The target was a YraN family protein from Membranihabitans.

Target sequence: MVKLSTYELGQKGERIAAAYLRTKGYTIIALNWRQSTLEVDIIAQDQNILVFIEVKYRSDERYGRPAEFITERQMQNLAIAAGHYLEEHKFDGPCRFDVIGIVAKAPPHYSIRHYVDAFFPGW

Starting nanobody, numbered sequentially along the chain: QVQLVESGGGLVQAGGSLRLSCAASGSISSILEMGWYRQAPGKQREVVATSNSYGTTEYADSVKGRFTISRDNDKNTVDLQMNNLKPEDTADYYCRALVFRRDNRLLRYWGQGTQVTVSS

In silico complex, binder last:
């Protein structure tokens, strides 16, 4: 059986997270948004709130739950990327930072946890 | 409230150097990123260089190797050393600070700008 690369697992996780968000009424604005070295896994809209989402995918729960591994640096990087996105698109409204953790189970099942308003950047 | 004041602009010959400085004051404890942007007449404002509180820097491809951003967290300043200037570097240069408030607002503070003119 061919193992998926870290990149392929990340893309699979982002597709799973996007599908989940659509079932919750979110509008997906962008997947894998990039500008220079800045990246956002998912940009979505929850009514009037622009949501910047980090997706953590793990093939096994032995590495802990995905949200438990987001670092302060990752949180700051996401907030910085959001700031550049807002400047490019001239948004001035509210925004939010979420984490979606996905752990693979016996195929085709997944454990999905959505951490709404998961962190406040800047400490 | 964050206030940004730029200085150091002026007229310089191609191949010359300038150093821009931006001083931040006010409620500065939550600045995530400071940076320099520029806008040439009739063009969109573009990022030139940025520096975050962890010391990570980013540069536009057009200035890599010629410009250096440096940040002094004790003085709350960000400087842009511009070397080997070219006429296409002529623009208004703006300092920006990025702040995330506790009410879930990303705020962007801009200076008033300083003009750089590079003559051939």
């Amino acid at each position: 059986m061919v193992k998926l690369s870290t990149y392929e697992l990340g893309q699979k996780g982002e597709r799973i997270a996007a599908a989940y968000l659509r079932t919750k009424g979110y509008t997906i604005i962008a997947l894998n948004w990039r500008q220079s070295t800045l990246e956002v896994d998912i940009i979505a809209q929850d009514q009037n709130i622009l949501v910047f989402i980090e997706v953590k995918y793990r093939s096994d729960e032995r590495y802990g739950r995905p949200a438990e591994f987001i670092t302060e640096r990752q949180m700051q990087n996401l907030a910085i990327a959001a700031g550049h996105y807002l400047e490019e698109h001239k948004f001035d409204g509210p925004c939010r930072f979420d984490v979606i953790g996905i752990v693979a189970k016996a195929p085709p099942h997944y454990s999905i946890r959505h951490y709404v308003d998961a962190f406040f950047p800047g400490w | 409230q964050v206030q940004l004041v730029e200085s150091g602009g002026g007229l310089v010959q191609a191949g010359g150097s300038l150093r821009l400085s931006c001083a931040a004051s006010g409620s500065i404890s939550s600045i995530l990123e400071m940076g320099w942007y520029r806008q040439a007449p009739g063009k969109q404002r573009e990022v030139v260089a940025t520096s975050n509180s962890y010391g990570t820097t980013e540069y536009a491809d057009s200035v890599k190797g010629r410009f250096t951003i440096s940040r002094d967290n004790d003085k709350n300043t960000v400087d842009l050393q511009m070397n080997n200037l070219k006429p296409e570097d002529t623009a208004d240069y703006y300092c920006r600070a990025l702040v995330f408030r506790r009410d879930n607002r990303l705020l962007r503070y801009w200076g008033q700008g300083t003009q750089v003119t590079v003559s051939s």

All structures and binding effects described here were predicted by computation, and none was measured.

The first step changed the binder's Phe100 to Trp, in CDR3, where the phenyl ring lay against the target's Phe97, Phe120 and Pro121. The predicted verdict was detrimental. No reliable pose emerged, so the larger indole may have been hard to accommodate. The starting design remained the parent, the best design so far.

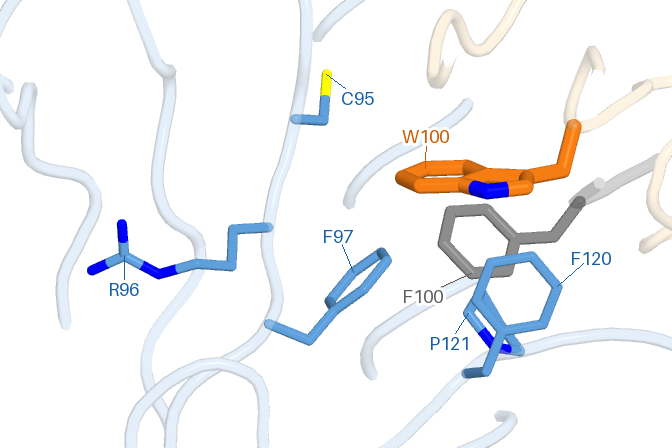
Phe100 to Trp near target Phe97, Phe120 and Pro121, with the old side chain gray, the new one orange and target residues blue. The close-ups each come from a single predicted structure, whose polar contacts are dashed; a bond that most other predictions lack is treated as absent in the text.

The next step took the parent's Ser30 to Gln, at a CDR1 position that only grazed the target's Trp123. The substitution was expected to strengthen the complex, and it was kept. Gln30 found no lasting partner, but the binder's Phe100 moved from target Phe120 and Pro121 to Met75, Ala79 and Trp123. Any benefit was probably indirect.

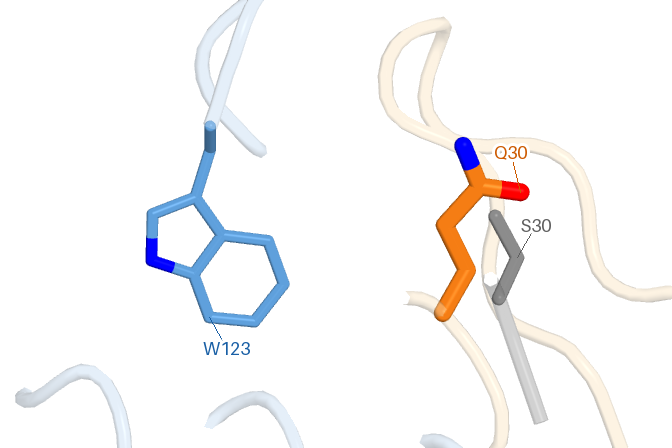
Ser30 to Gln, with target Trp123.

Glu33 to Leu replaced a CDR1 residue that touched and hydrogen-bonded to the target's His84. Predicted binding dropped sharply. The variant had no dependable pose, perhaps because leucine offered no polar group to the imidazole.

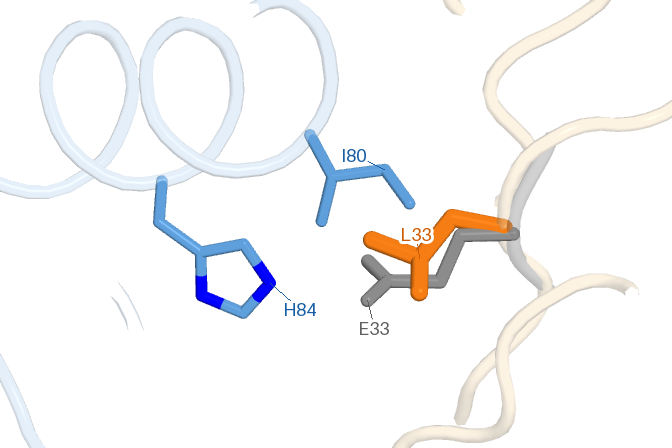
Glu33 to Leu, laid onto the parent's pose, with target Ile80 and His84.

Tyr54 to Gly removed a CDR2 ring that rested on the target's Arg73 and Gln76 and hydrogen-bonded to the latter. Against the parent, the computed outcome was strongly negative, and the binder could not be placed with confidence. Glycine presumably left that stretch of helix uncovered and loosened the loop.

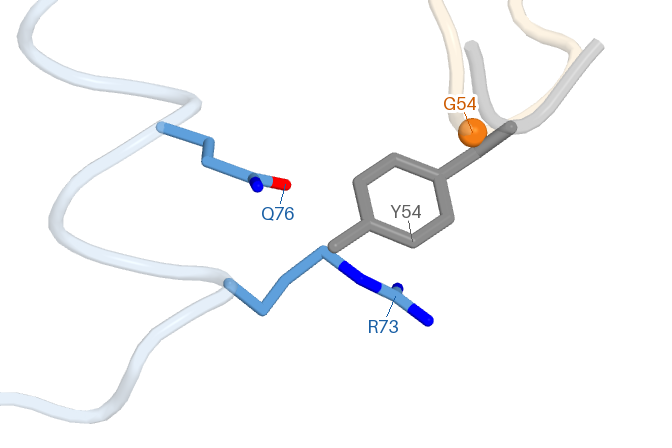
Tyr54 to Gly, laid onto the parent's pose, with target Arg73 and Gln76.

Leu32 to Ser altered a CDR1 side chain lying against the target's Gln76 and Ile80. This probably left the binder holding far less tightly. No convincing pose was found, consistent with a small polar residue failing to replace leucine's nonpolar bulk.

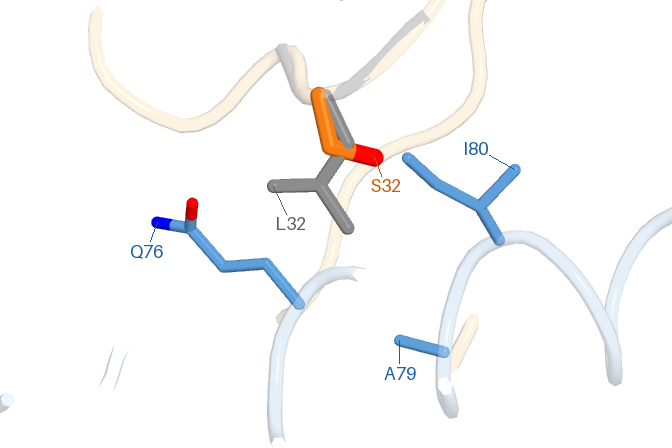
Leu32 to Ser, laid onto the parent's pose, with target Gln76, Ala79 and Ile80.

Arg108 to Phe exchanged a well-connected CDR3 residue. The arginine touched the target's Leu86, formed salt bridges with Glu87 and Asp92, and hydrogen-bonded to the backbone of Phe91. The prediction was favorable, and this variant became the parent. The pose shifted, with the new ring lying on target Gly83, His84 and Glu87. The binder's Asn104 gained a backbone hydrogen bond to target Cys95, while its Glu33 lost the bond to His84. Glycine leaves an open patch on a helix, and covering it with a flat ring may have been worth more than the salt bridges.

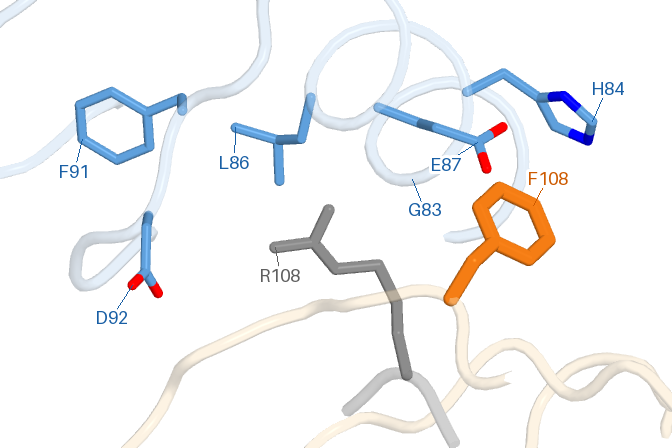
Arg108 to Phe, with target Gly83, His84, Leu86, Glu87, Phe91 and Asp92.

Leu32 to Asp revisited the binder's leucine, which now touched the target's Ala79 and Pro121. The complex was expected to weaken greatly, and no reliable pose appeared. A carboxylate is costly to bury against nonpolar groups. Together with the serine result, this suggested a need for hydrophobic bulk here.

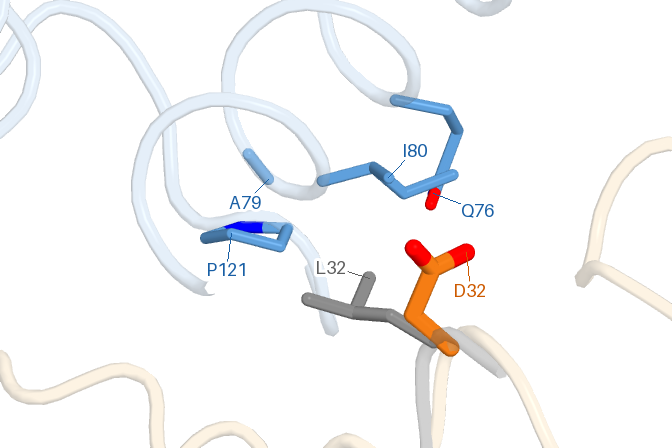
Leu32 to Asp, laid onto the parent's pose, with target Gln76, Ala79, Ile80 and Pro121.

Arg105 to Leu removed a CDR3 charge that paired with the target's Asp92, on a residue that also touched Gly93. Modelled binding fell. Leucine only brushed the Asp92 to Pro94 loop, and the binder's backbone bond to Cys95 disappeared. This acidic loop appeared to favor a long, positive side chain.

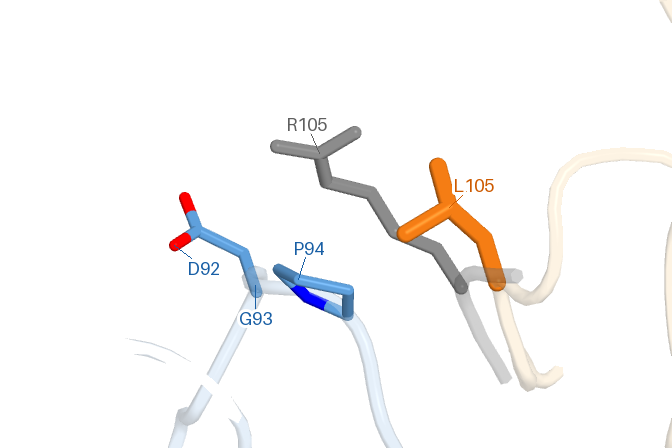
Arg105 to Leu, with target Asp92, Gly93 and Pro94.

Phe108 to Leu replaced the binder's ring over target Gly83, His84 and Glu87. The computed result was far below the parent's, with no trustworthy pose. Hydrophobicity alone was apparently insufficient, since branched leucine offers neither phenylalanine's flat face nor arginine's salt bridges.

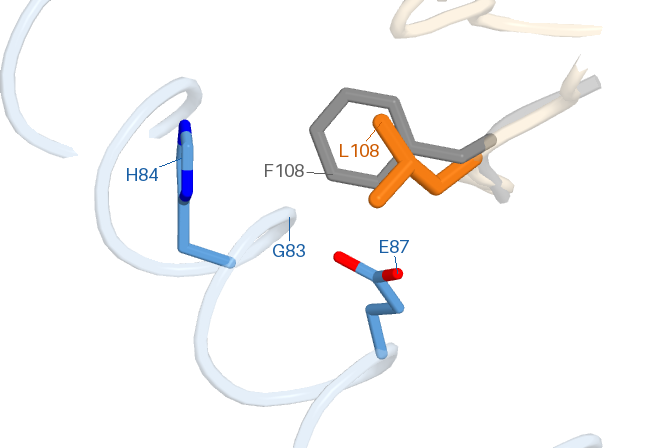
Phe108 to Leu, with target Gly83, His84 and Glu87.

Phe100 to Gln changed a binder ring that now lay on the target's Cys95 and Phe120. The variant probably bound about as tightly, and the parent was retained. Glutamine scarcely reached target Gly122, and the backbone bond to Cys95 was lost. However, the binder's Gln30 and Glu33 gained hydrogen bonds to target Gln76 and His84, which may have compensated.

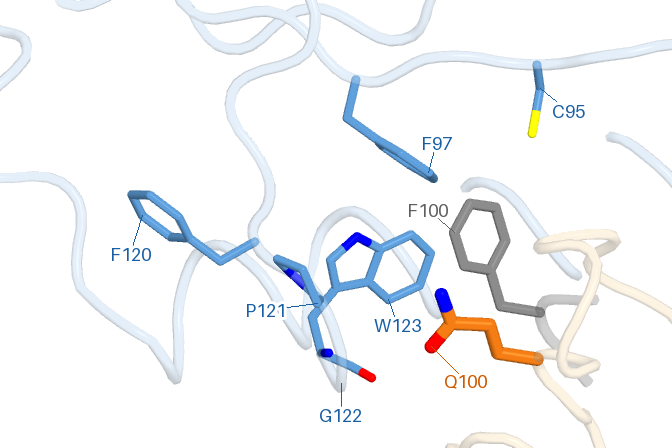
Phe100 to Gln, with target Cys95, Phe97, Phe120 and Gly122.

Phe100 to Lys put a charge in place of the same contacts with target Cys95 and Phe120. The predicted effect was severely detrimental. Lysine still touched Phe120, and the binder's Thr56 and Arg105 gained hydrogen bonds to target Arg73 and Asp92. The contacts did not explain so large a loss, although a charge may have been unwelcome among nonpolar neighbors.

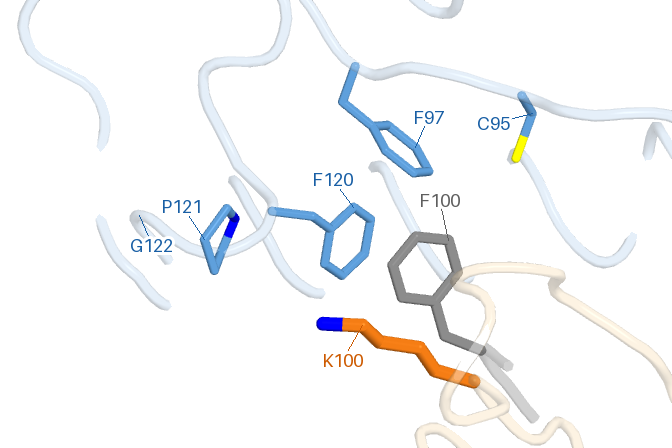
Phe100 to Lys, with target Cys95, Phe97 and Phe120.

Asn104 to Tyr altered the CDR3 residue whose backbone bonded to that of the target's Cys95. A stronger complex was expected, and the substitution was carried forward. Tyrosine kept the bond and added no steady contact. It may have helped by favoring the extended backbone shape needed to pair with a strand.

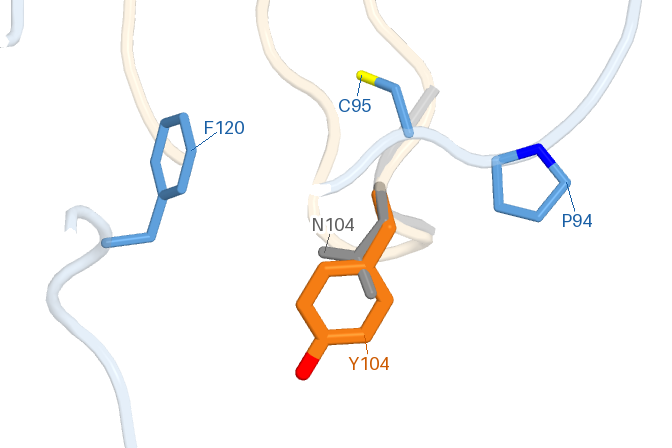
Asn104 to Tyr, with target Pro94, Cys95 and Phe120.

Thr56 to Ser trimmed a methyl group from a CDR2 residue that just reached the target's Arg73. Predicted binding stayed level, and the parent stood. Serine made no persistent contact, and the binder's Tyr54 lost touch with target Glu72, suggesting that neither contact mattered much.

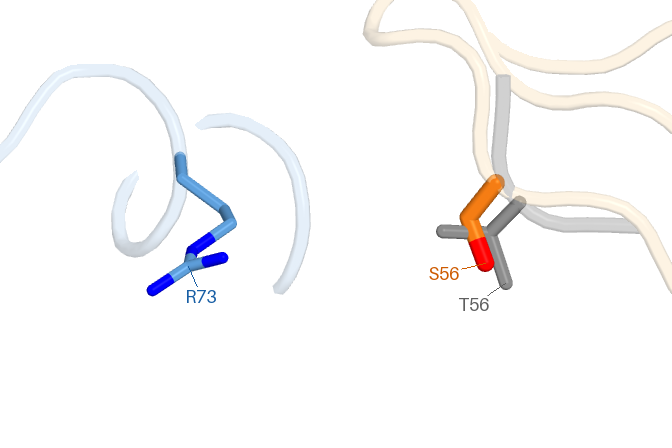
Thr56 to Ser, with target Arg73.

Tyr104 to Glu returned to the binder position paired with the backbone of target Cys95. Relative to the parent, the computed outcome was negative. Glutamate touched target Phe120, but the backbone bond was gone. New CDR1 hydrogen bonds to target Gln76 and Pro121 apparently could not make up for the strand pairing that both asparagine and tyrosine had supported.

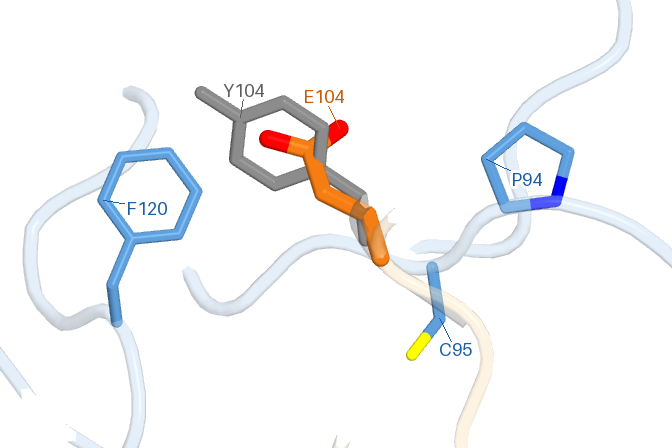
Tyr104 to Glu, with target Pro94, Cys95 and Phe120.

Phe100 to Trp was then tried in the current parent, where the phenyl ring touched the target's Phe97. The binder probably held about as tightly, so phenylalanine stayed. The indole spread over target Cys95, Phe97, Phe120 and Pro121, but the binder's Arg105 lost its salt bridge to Asp92, and its Leu106 left Cys95. These changes may have cancelled out. The contrast with the first step showed that a substitution's predicted effect could depend on the rest of the binder.

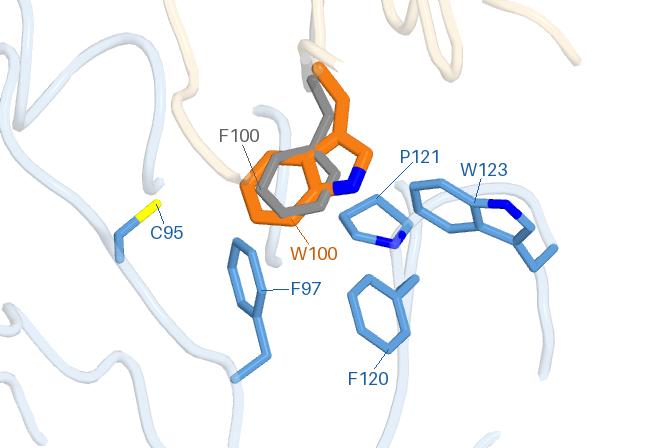
Phe100 to Trp, with target Cys95, Phe97, Phe120, Pro121 and Trp123.

Phe100 to Leu substituted an aliphatic side chain for the binder's ring on target Phe97. The predicted verdict was strongly unfavorable. Leucine touched target Trp123 instead, while the binder's Arg105 and Leu106 lost contact with Pro94 and Cys95. The loop may have become less well seated, but since glutamine had been tolerated earlier, loss of the ring alone was not a sufficient explanation.

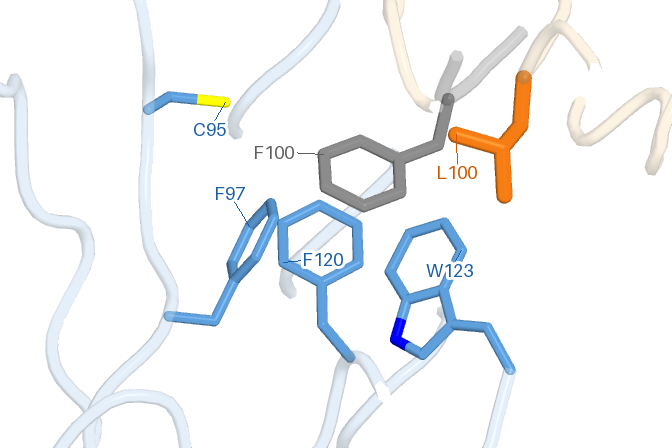
Phe100 to Leu, with target Cys95, Phe97, Phe120 and Trp123.

The best design overall combined Ser30 to Gln, Arg108 to Phe and Asn104 to Tyr. It was predicted to bind far better than the starting nanobody, with moderate confidence in the modelled interface.

Final sequence: QVQLVESGGGLVQAGGSLRLSCAASGSISQILEMGWYRQAPGKQREVVATSNSYGTTEYADSVKGRFTISRDNDKNTVDLQMNNLKPEDTADYYCRALVFRRDYRLLFYWGQGTQVTVSS

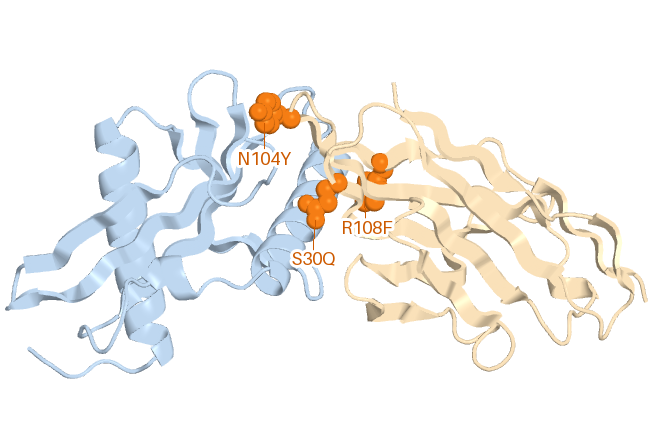
The final complex, with the target pale blue, the binder pale orange and the changed side chains as orange spheres.

The predictions favored a binder that covered the target's helical surface from Glu72 to Glu87 and paired with its strand at Cys95. Along the helix, they favored the binder's Tyr54 against Arg73 and Gln76, a hydrophobic Leu32 against Gln76 and Ala79, and an aromatic ring at 108 over His84 and Glu87. The binder's Leu98 and Leu106, never varied, covered the helix around Gly83. Beyond the helix, the preferred arrangement was a positive residue at binder position 105 facing Asp92, and tyrosine at 104 with its backbone bonded to Cys95. Nothing improved on the binder's Phe100, beside target Phe97, and Gln30 was favored despite making no steady contact.

The substitutions to avoid in the binder, by these predictions, were serine or aspartate at 32, glycine at 54, lysine at 100, glutamate at 104, and leucine at 33, 100, 105 or 108.